How does a small protein get a grip on a surface with more ridges than pockets? On this thioredoxin from Cellulomonas, the site offers an exposed tryptophan, proline rings and stretches of open backbone, bordered by charged side chains. A binder has to cover the greasy parts while satisfying the polar groups it takes away from water.

The target sequence is: MSTVDVTDLTFEHEVLRSDLPVVVDFWAEWCGPCRLVSPVIEELSEEYAGRVKFVKVDTEENPGLREDMRVQSIPYLAFFTGGELENGLIGARPKAVIKEAVEELLAARETQSGS

The starting design, a 65-residue helical minibinder, is: DIEYYFDKINYLYYDAVENGDEELVEEFNELIDEYVERDGYDDPEEMEKLAELFLEARERKRRRR

Predicted complex (target, then binder):
């Protein structure tokens, strides 16, 4: 519900120029593990609404982003703040692991602004 | 630990994809689809079961070839 579909054409605006930290979910319809993690992403998008932006990129429809981000295996979660890639998680992960990465992303943003 | 079983699932899936084993990938997807209909994605026992099913499917395929 809170996730936004992003394409090769909209990535710069929706992710790189976002005022919020962004979690990018690279996925494809053929990818079973992507469907396994999908409920977790939806839960987190609601939990962090207003603090972290969650977006999805269909790697089959957006080969430019797949190539530019060097996505080899999906699902892949990319963590951005201030237009910079801070972290990446490869594969389906438990909610606690993904949430820890989100909290680290939020902490990294605060260090940038409060140092 | 649930992360251990996620790691095994990811490894087996990626290996099948990288090897171009479309039949095994499809079997893995079917197993996942059955699992996603259950509220077990954060349950270590359910993830252990899924990982074991992946291993059994791959071992069965290797014995046939």
């Amino acid at each position: 519900m809170s996730t936004v579909d992003v394409t090769d054409l909209t990535f710069e605006h929706e992710v790189l120029r976002s005022d919020l930290p962004v979690v990018v979910d690279f996925w494809a319809e053929w990818c079973g593990p992507c469907r396994l993690v999908s409920p977790v992403i939806e839960e987190l998008s609601e939990e962090y609404a207003g603090r972290v932006k969650f977006v999805k990129v269909d790697t089959e429809e957006n080969p430019g982003l797949r190539e530019d981000m060097r996505v080899q295996s999906i699902p892949y979660l990319a963590f951005f703040t201030g237009g910079e890639l801070e972290n990446g998680l490869i594969g389906a992960r438990p909610k606690a692991v993904i949430k820890e990465a989100v909290e680290e992303l939020l902490a990294a943003r605060e260090t940038q602004s409060g140092s | 630990d649930i992360e251990y079983y996620f790691d095994k699932i990811n490894y087996l899936y990626y290996d099948a994809v990288e090897n171009g084993d479309e039949e095994l990938v499809e079997e893995f997807n079917e197993l996942i689809d059955e699992y996603v209909e259950r509220d077990g994605y954060d349950d270590p026992e359910e993830m252990e079961k899924l990982a074991e099913l992946f291993l059994e499917a791959r071992e069965r395929k290797r014995r046939r070839r």

All structures here are modeled, and the effects on binding are estimates that no experiment has tested. Each candidate is made from the best design so far, the incumbent, and compared with it. Mutations are always in the binder, and the residues they contact belong to the target.

The first candidate changes phenylalanine 6 to aspartate, tyrosine 13 to threonine and asparagine 29 to leucine. Phe6 lies against the target's Ala92, Arg93 and Pro94. Tyr13 covers Trp30 and Pro33, and both it and Asn29 hydrogen-bond to the backbone of Trp30 and Gly32. Predicted binding is far weaker, and the model cannot place the binder reliably. Losing aromatic surface and backbone bonds together is a plausible cause.

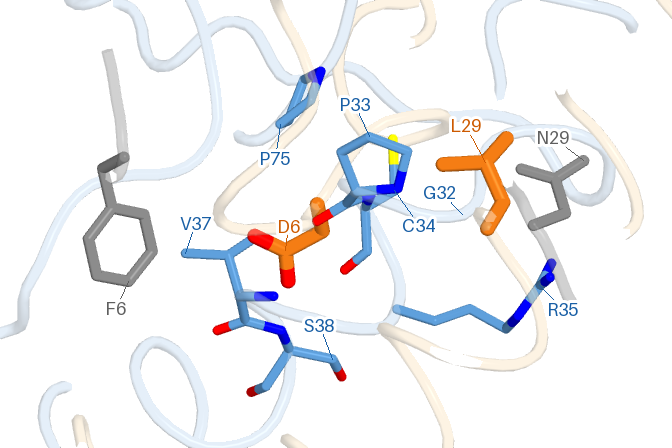
Phenylalanine 6 to aspartate and asparagine 29 to leucine, overlaid on the earlier pose with target Gly32, Pro33 and Arg35; old side chains are gray, new ones orange and target residues blue. Each close-up shows one of several predicted models, with close polar atoms joined by dashes; some don't hold up in repeat predictions, and the text doesn't count them.

Phenylalanine 6 to aspartate returns with aspartate 33 to serine and tyrosine 35 to phenylalanine. On the binder's second helix, Asp33 forms a salt bridge with the target's Arg35, and Tyr35 touches Leu36. Computed binding drops steeply, again without a trustworthy pose. Suspicion falls on the shared mutation, since a charged carboxylate is a poor cover for a proline ring.

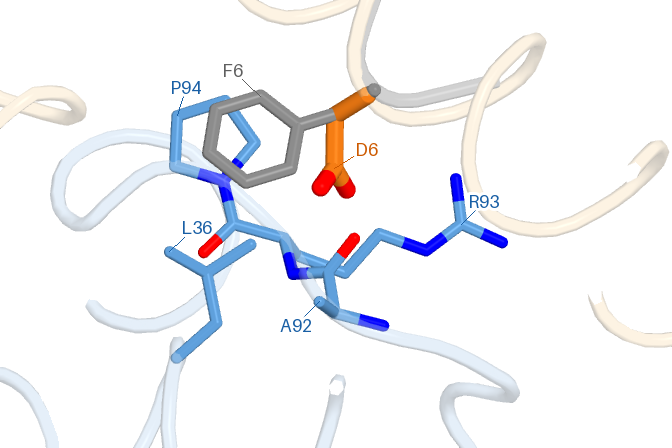
Phenylalanine 6 to aspartate, overlaid on the earlier pose near target Ala92, Arg93 and Pro94.

Next come glutamate 3 to alanine, tyrosine 13 to phenylalanine and tyrosine 14 to aspartate, all on the first helix. Glu3 rests on the target's Pro94 and Val97, Tyr13 sits at Trp30, and Tyr14 meets Ser73, Ile90 and Gly91. Predicted binding holds about level. Ala3 only grazes Pro94, Phe13 covers Trp30, Cys31 and Pro33, and Asp14 hydrogen-bonds to Ser73. The ring at 13 may matter more than its hydroxyl.

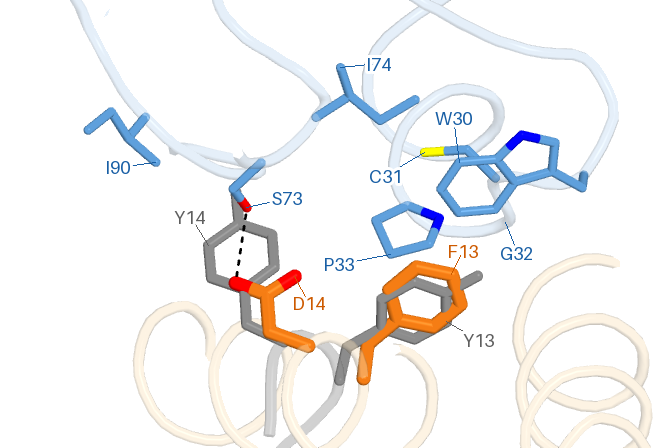
Tyrosine 13 to phenylalanine and tyrosine 14 to aspartate, with target Trp30, Pro33 and Ser73.

Another candidate combines asparagine 10 to glycine, tyrosine 14 to glutamate, valine 36 to leucine and aspartate 42 to glutamate. Asn10, Tyr14 and Asp42 bond to the target backbone at Ala92, Gly91 and Lys95 respectively, while Val36 touches the target's Leu36. Computed binding hardly moves. Gly10 loses contact, but Glu14 bonds to Ser73, the new leucine also reaches Arg35, and Glu42 adds packing on Pro94 and Lys95. Gains and losses may cancel.

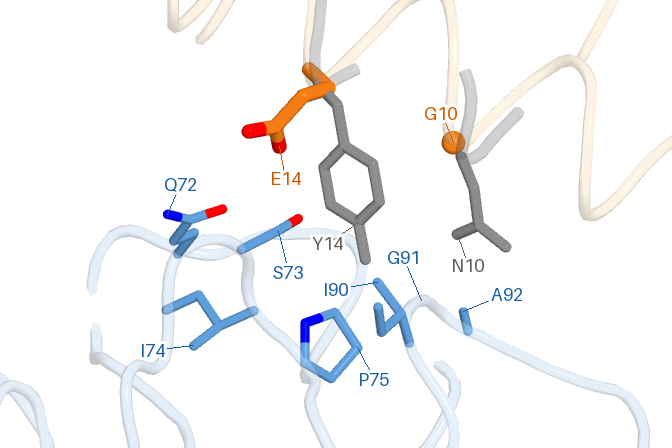
Tyrosine 14 to glutamate and asparagine 10 to glycine, with target Ser73, Gly91 and Ala92.

Now the mutations are glutamate 3 to glutamine, aspartate 7 to proline, tyrosine 14 to leucine and tyrosine 41 to histidine. Glu3 and Tyr14 have their original contacts, Asp7 pairs with the target's Arg93, and Tyr41, in a loop, lies on Leu36 and Val40. The result is a predicted loss. His41 keeps Val40 and bonds to Glu43, but the other new residues make no lasting contact. Proline may also distort the first helix, since it lacks a backbone NH.

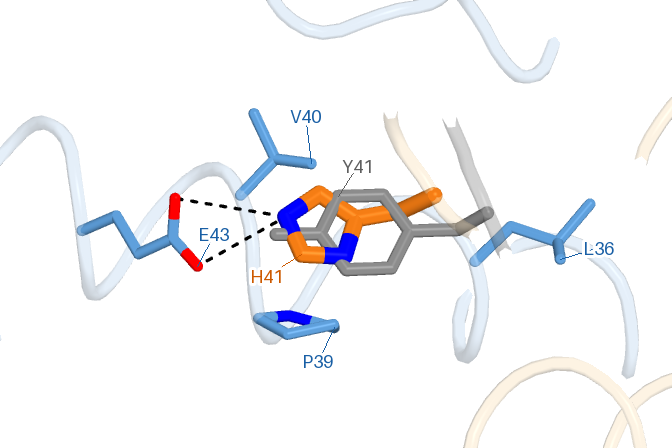
Tyrosine 41 to histidine, with target Leu36, Val40 and Glu43.

Glutamate 3 to serine, on its own, shortens the side chain resting on the target's Pro94 and Val97. By the model, the binder is about as likely to bind as before. Ser3 merely brushes both residues, suggesting that this packing contributes little.

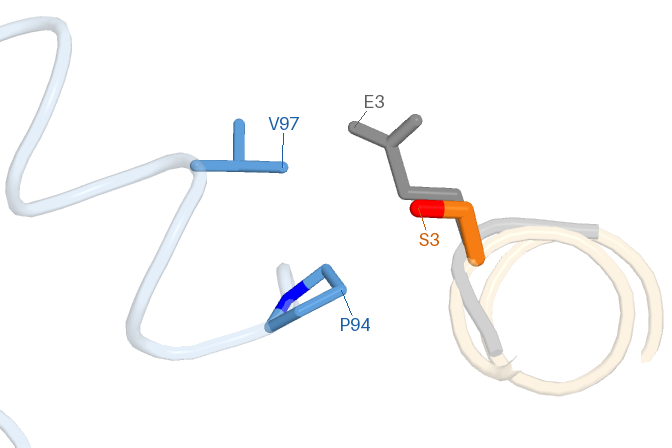
Glutamate 3 to serine, beside target Pro94 and Val97.

Glycine 40 to alanine adds a methyl group at a binder loop position with no stable target contact. Computed binding goes up, and this candidate becomes the incumbent. Ala40 makes no contact either, but the binder's Tyr41 now reaches the target's Pro39, and its Met47 reaches Leu36. Alanine restricts the backbone more than glycine does, so it may settle the loop in a useful shape.

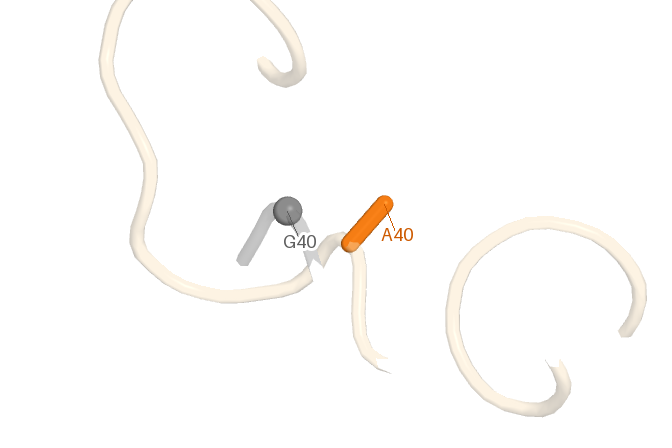
Glycine 40 to alanine, with no target residue close enough to draw.

On this new background come isoleucine 9 to valine, tyrosine 13 to tryptophan and tyrosine 14 to aspartate. Ile9 is off the interface, Tyr13 covers the target's Trp30 and Pro33 while bonding to Gly32, and Tyr14 touches Ser73 and Gly91. Predicted binding is weaker. Trp13 lies on Trp30, Cys31 and Pro33 without the backbone bond, Asp14 bonds to Ser73, and Val9 stays clear. These contacts resemble those tolerated earlier and do not explain the loss.

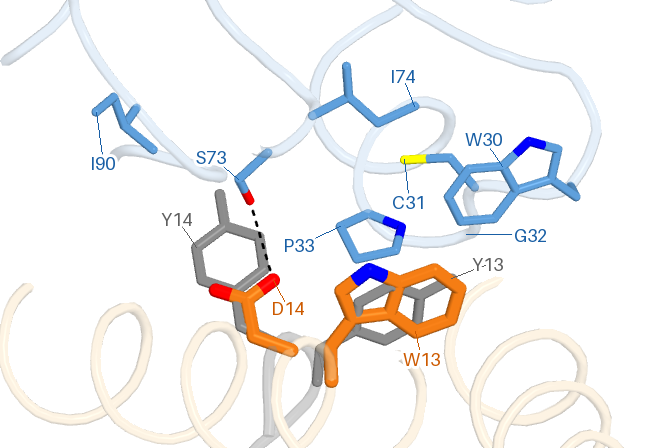
Tyrosine 13 to tryptophan and tyrosine 14 to aspartate, with target Trp30, Pro33 and Ser73.

Tyrosine 14 to glutamate, now alone, removes the ring from the target's Ser73 and Gly91. There is no clear predicted change. Glu14 scarcely reaches Ser73, so the ring seems dispensable in this design.

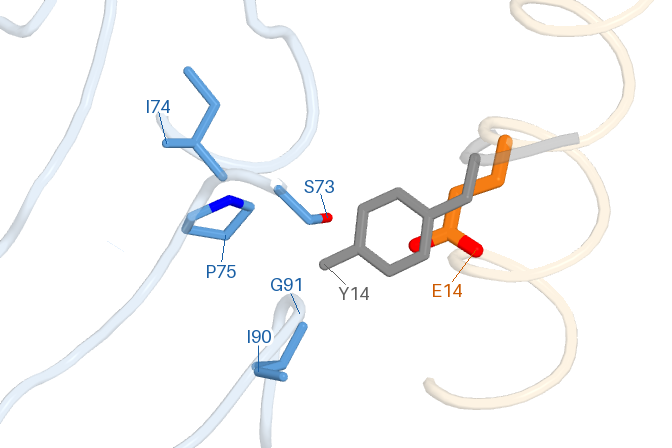
Tyrosine 14 to glutamate, near target Ser73 and Gly91.

The next candidate joins tyrosine 13 to tryptophan, valine 17 to tyrosine, asparagine 29 to aspartate and aspartate 33 to serine. Tyr13 and Asn29 hold the target's Trp30 region, Val17 makes no contact, and Asp33 pairs with Arg35. This brings a predicted gain, and all four mutations enter the incumbent. Trp13 spans Trp30 through Pro33, while Tyr17 and Tyr14 also meet Trp30. Asp29 takes over the Arg35 salt bridge, leaving Ser33 in faint contact. Enclosing the exposed tryptophan is an appealing explanation, though no mutation is isolated.

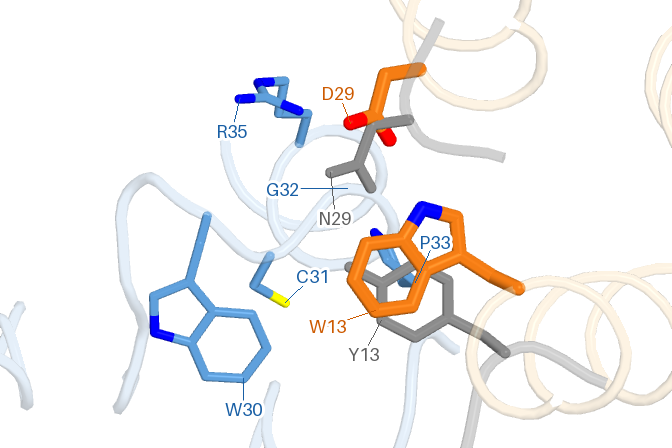
Tyrosine 13 to tryptophan and asparagine 29 to aspartate, with target Trp30, Pro33 and Arg35.

Serine 33 to alanine removes a hydroxyl from a residue just within reach of the target's Arg35. Computed binding stays much the same. Ala33 makes no steady contact, so the serine probably adds little here.

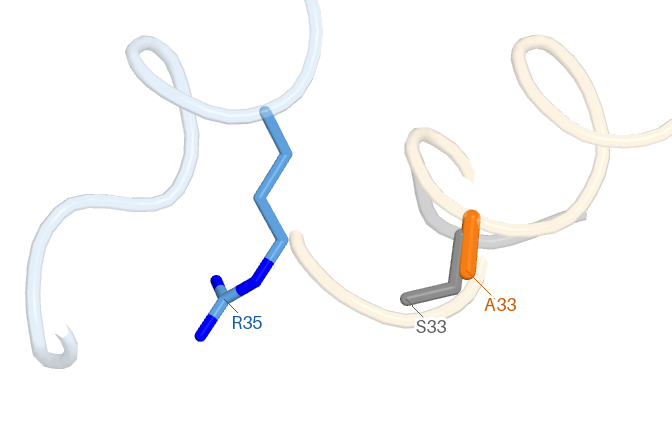
Serine 33 to alanine, near target Arg35.

Aspartate 29 to asparagine and serine 33 to aspartate restore the original pair, accompanied by proline 44 to glutamate. Asp29 holds the salt bridge to the target's Arg35, Ser33 skims that arginine, and Pro44, in the third helix, is off the interface. The candidate is less likely to bind, by the model. Asn29 regains its backbone bonds to Trp30 and Gly32, Asp33 pairs with Arg35, and Glu44 makes no contact. The cost could lie in the charge at 33 or in losing a proline that shapes the binder.

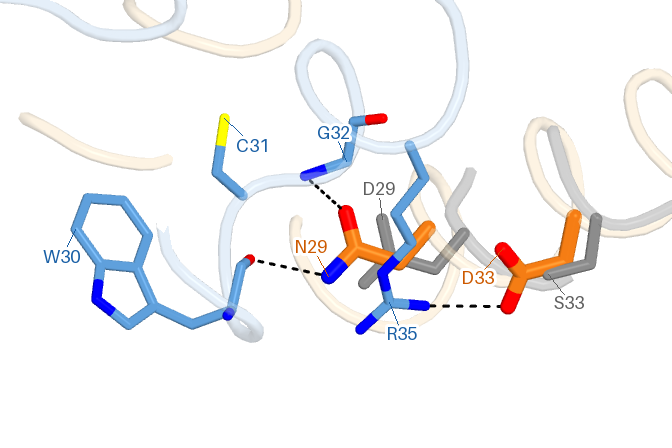
Aspartate 29 to asparagine and serine 33 to aspartate, with target Trp30, Gly32 and Arg35.

Aspartate 29 to asparagine appears again, with glutamate 45 to aspartate and arginine 65 to glutamine. Of the old residues, only Asp29 engages the target, at Arg35. Predicted binding is stronger, and the incumbent takes all three mutations. Asn29 bonds to the backbone of Trp30 and Gly32 and leans on Arg35. The binder's Ser33 now bonds to Arg35 too, and its Ile32 regains Pro33. Unlike aspartate, asparagine can donate hydrogen bonds, which may suit this backbone. Asp45 and Gln65 make no contact but could help indirectly.

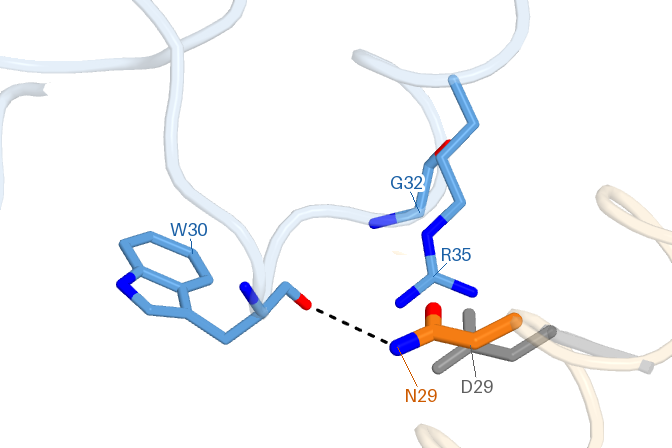
Aspartate 29 to asparagine, with target Trp30, Gly32 and Arg35.

Isoleucine 2 to lysine, glutamate 3 to aspartate and phenylalanine 6 to tyrosine alter the residues around the target's Pro94. All three touch it, and Phe6 also meets Leu36, Ala92 and Arg93. Computed binding goes down. Lys2 and Asp3 leave Pro94 and form salt bridges with Glu100 and Arg93, while Tyr6 loses Leu36. Exposed ion pairs may be poor compensation for nonpolar packing.

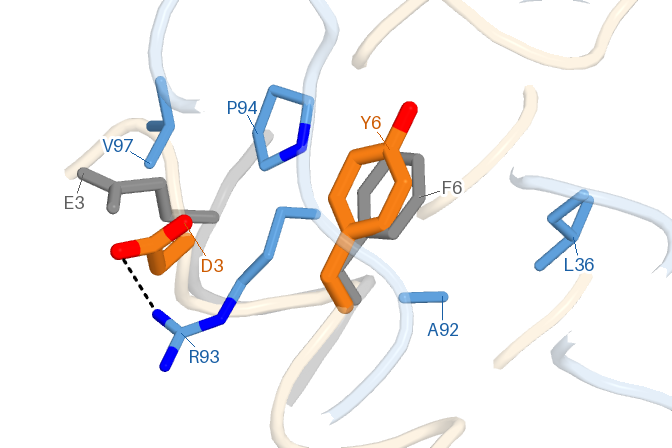
Phenylalanine 6 to tyrosine and glutamate 3 to aspartate, with target Leu36, Arg93 and Pro94.

The following candidate carries isoleucine 2 to valine, phenylalanine 6 to leucine, valine 36 to serine and tyrosine 41 to methionine. Ile2 and Phe6 cover the target's Pro94, Phe6 and Val36 touch its Leu36, and Tyr41 lies along Pro39, Val40 and Glu43, hydrogen-bonding to the glutamate. The predicted loss is large. Val2 and Leu6 keep Pro94, but Leu6 misses Leu36, Ser36 hardly reaches it, and Met41 touches that leucine alone. Thinner coverage of this target helix is a likely cause.

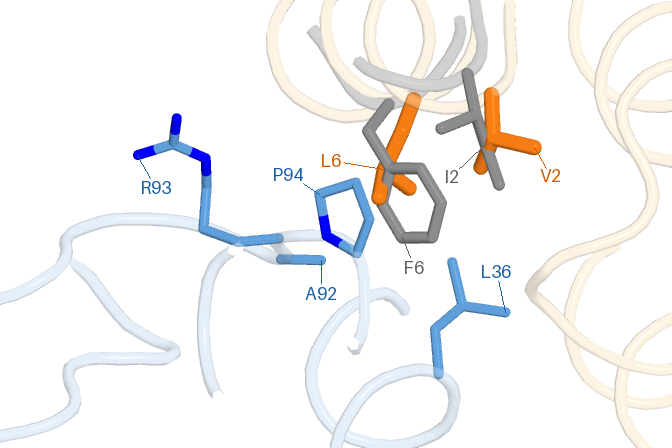
Phenylalanine 6 to leucine and isoleucine 2 to valine, with target Leu36 and Pro94.

Asparagine 10 to leucine comes with isoleucine 32 to threonine and aspartate 42 to alanine. Asn10 bonds to the target's Ala92 backbone, Ile32 covers Gly32, Pro33 and Leu36, and Asp42 grazes Pro94 and Lys95. Predicted binding is much weaker. Leu10 touches Pro33 and Gly91 without the bond, Thr32 keeps only Leu36, and Ala42 makes no contact. Glycine at 10 was tolerated, so the missing bond alone seems insufficient. Leucine may bury unpaired backbone, or threonine may cover too little.

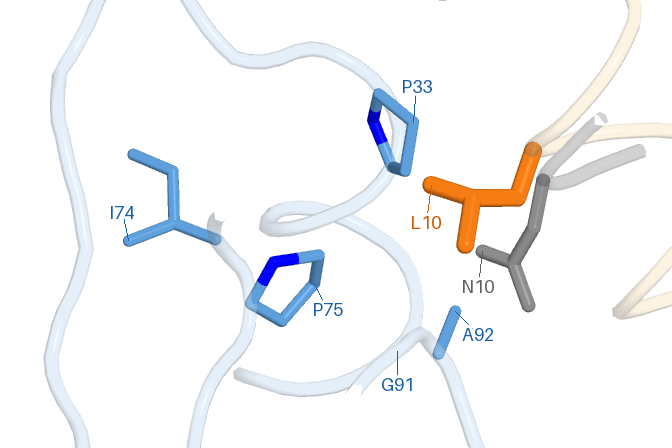
Asparagine 10 to leucine, with target Pro33, Gly91 and Ala92.

Glutamate 3 to isoleucine, tyrosine 41 to phenylalanine and aspartate 42 to phenylalanine make the binder greasier. Glu3 and Asp42 sit by the target's Pro94, and Tyr41 bonds to Glu43. Computed binding falls sharply. Ile3 shifts to Val97, Phe41 retains only Pro39, and Phe42 lands on Val40. The loop may be rearranging, and without a hydroxyl at 41 the Glu43 bond is gone.

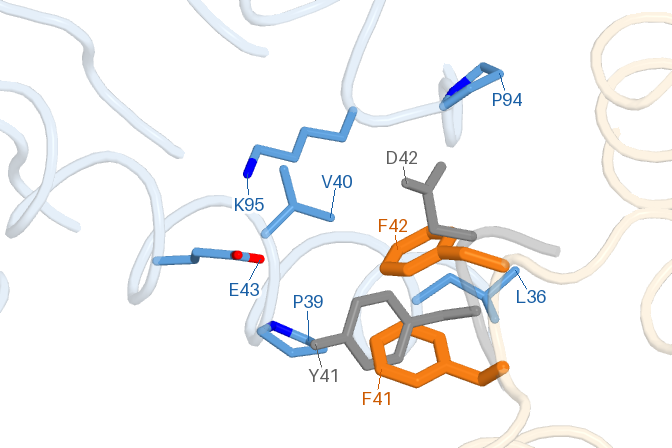
Tyrosine 41 to phenylalanine and aspartate 42 to phenylalanine, with target Pro39, Val40 and Glu43.

Tryptophan 13 to tyrosine, tyrosine 17 to valine and serine 33 to aspartate return to starting residues. Trp13 and Tyr17 flank the target's Trp30, and Ser33 bonds to Arg35. By the model, binding becomes less likely. Tyr13 recovers its backbone bonds and Asp33 its salt bridge, but neither Tyr13 nor Val17 packs against Trp30. This fits the idea that covering the tryptophan matters, although Asp33 could share the blame.

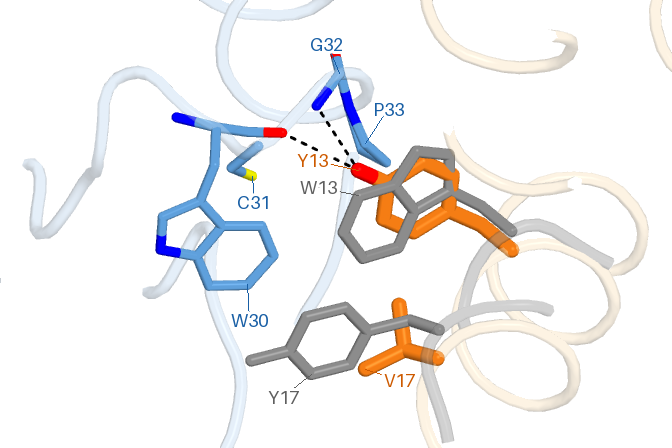
Tryptophan 13 to tyrosine and tyrosine 17 to valine, with target Trp30, Gly32 and Pro33.

Another set is isoleucine 2 to threonine, glutamate 3 to isoleucine, phenylalanine 6 to tryptophan and asparagine 29 to histidine. The first three old residues meet the target's Pro94, while Asn29 bonds to the Trp30 and Gly32 backbone. A large predicted loss follows. Thr2 stays on Pro94, Ile3 moves to Val97, and Trp6 keeps phenylalanine's partners. His29 touches Gly32 and Arg35 without the backbone bonds, and the binder's Ile32 and Ser33 lose their holds on Pro33 and Arg35. The bulkier rings may push the binder out of register.

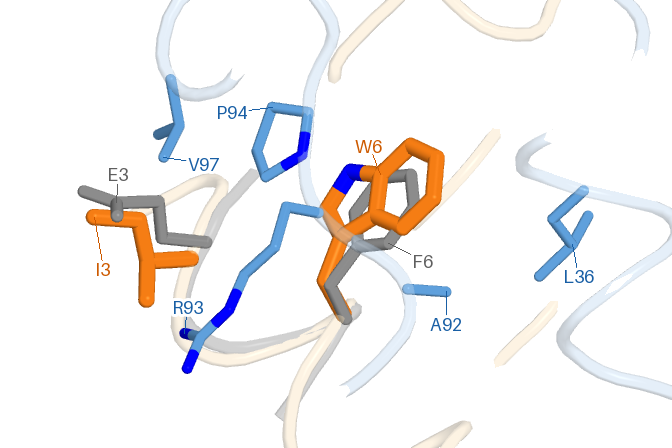
Phenylalanine 6 to tryptophan and glutamate 3 to isoleucine, with target Leu36, Pro94 and Val97.

The best design overall is the incumbent, which differs from the start by Trp13, Tyr17, Ser33, Ala40, Asp45 and Gln65. Its predicted binding is far stronger, and its interface is modeled with confidence.

Its sequence is: DIEYYFDKINYLWYDAYENGDEELVEEFNELISEYVERDAYDDPDEMEKLAELFLEARERKRRRQ

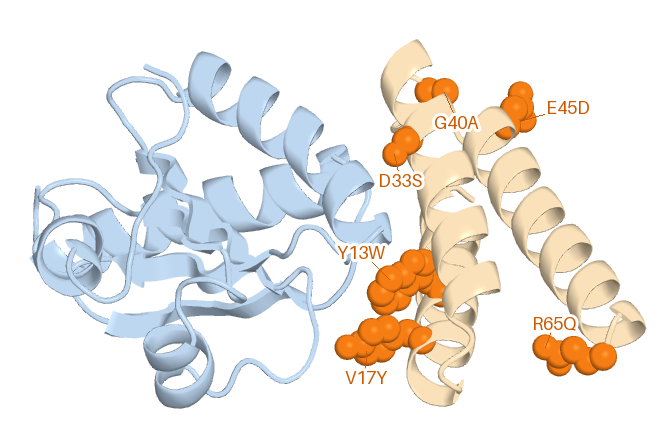
The final complex, with the target pale blue, the binder pale orange and side chains that differ from the start as orange spheres.

The predictions favor aromatic cover for the target's Trp30 region, supplied by binder Trp13 and Tyr17, with Asn29 as a small amide partner for the backbone. They favor phenylalanine at 6, bridging the target's Leu36 and Pro94, supported by nonpolar residues at binder positions 2, 32 and 36. Asn10 fits the Ala92 backbone, and Tyr41 offers both a ring for Pro39 and Val40 and a hydroxyl for Glu43. Most of these preferences are inferred from grouped mutations. Alanine in place of glycine at 40 is the only gain isolated, and it works without touching the target.

Binder positions 3, 14 and 33 tolerate some substitution, with a small neutral residue favored at 33. The predictions argue against charge at 6, proline within the first helix, greasy replacements for polar contacts, and trading nonpolar coverage for exposed salt bridges.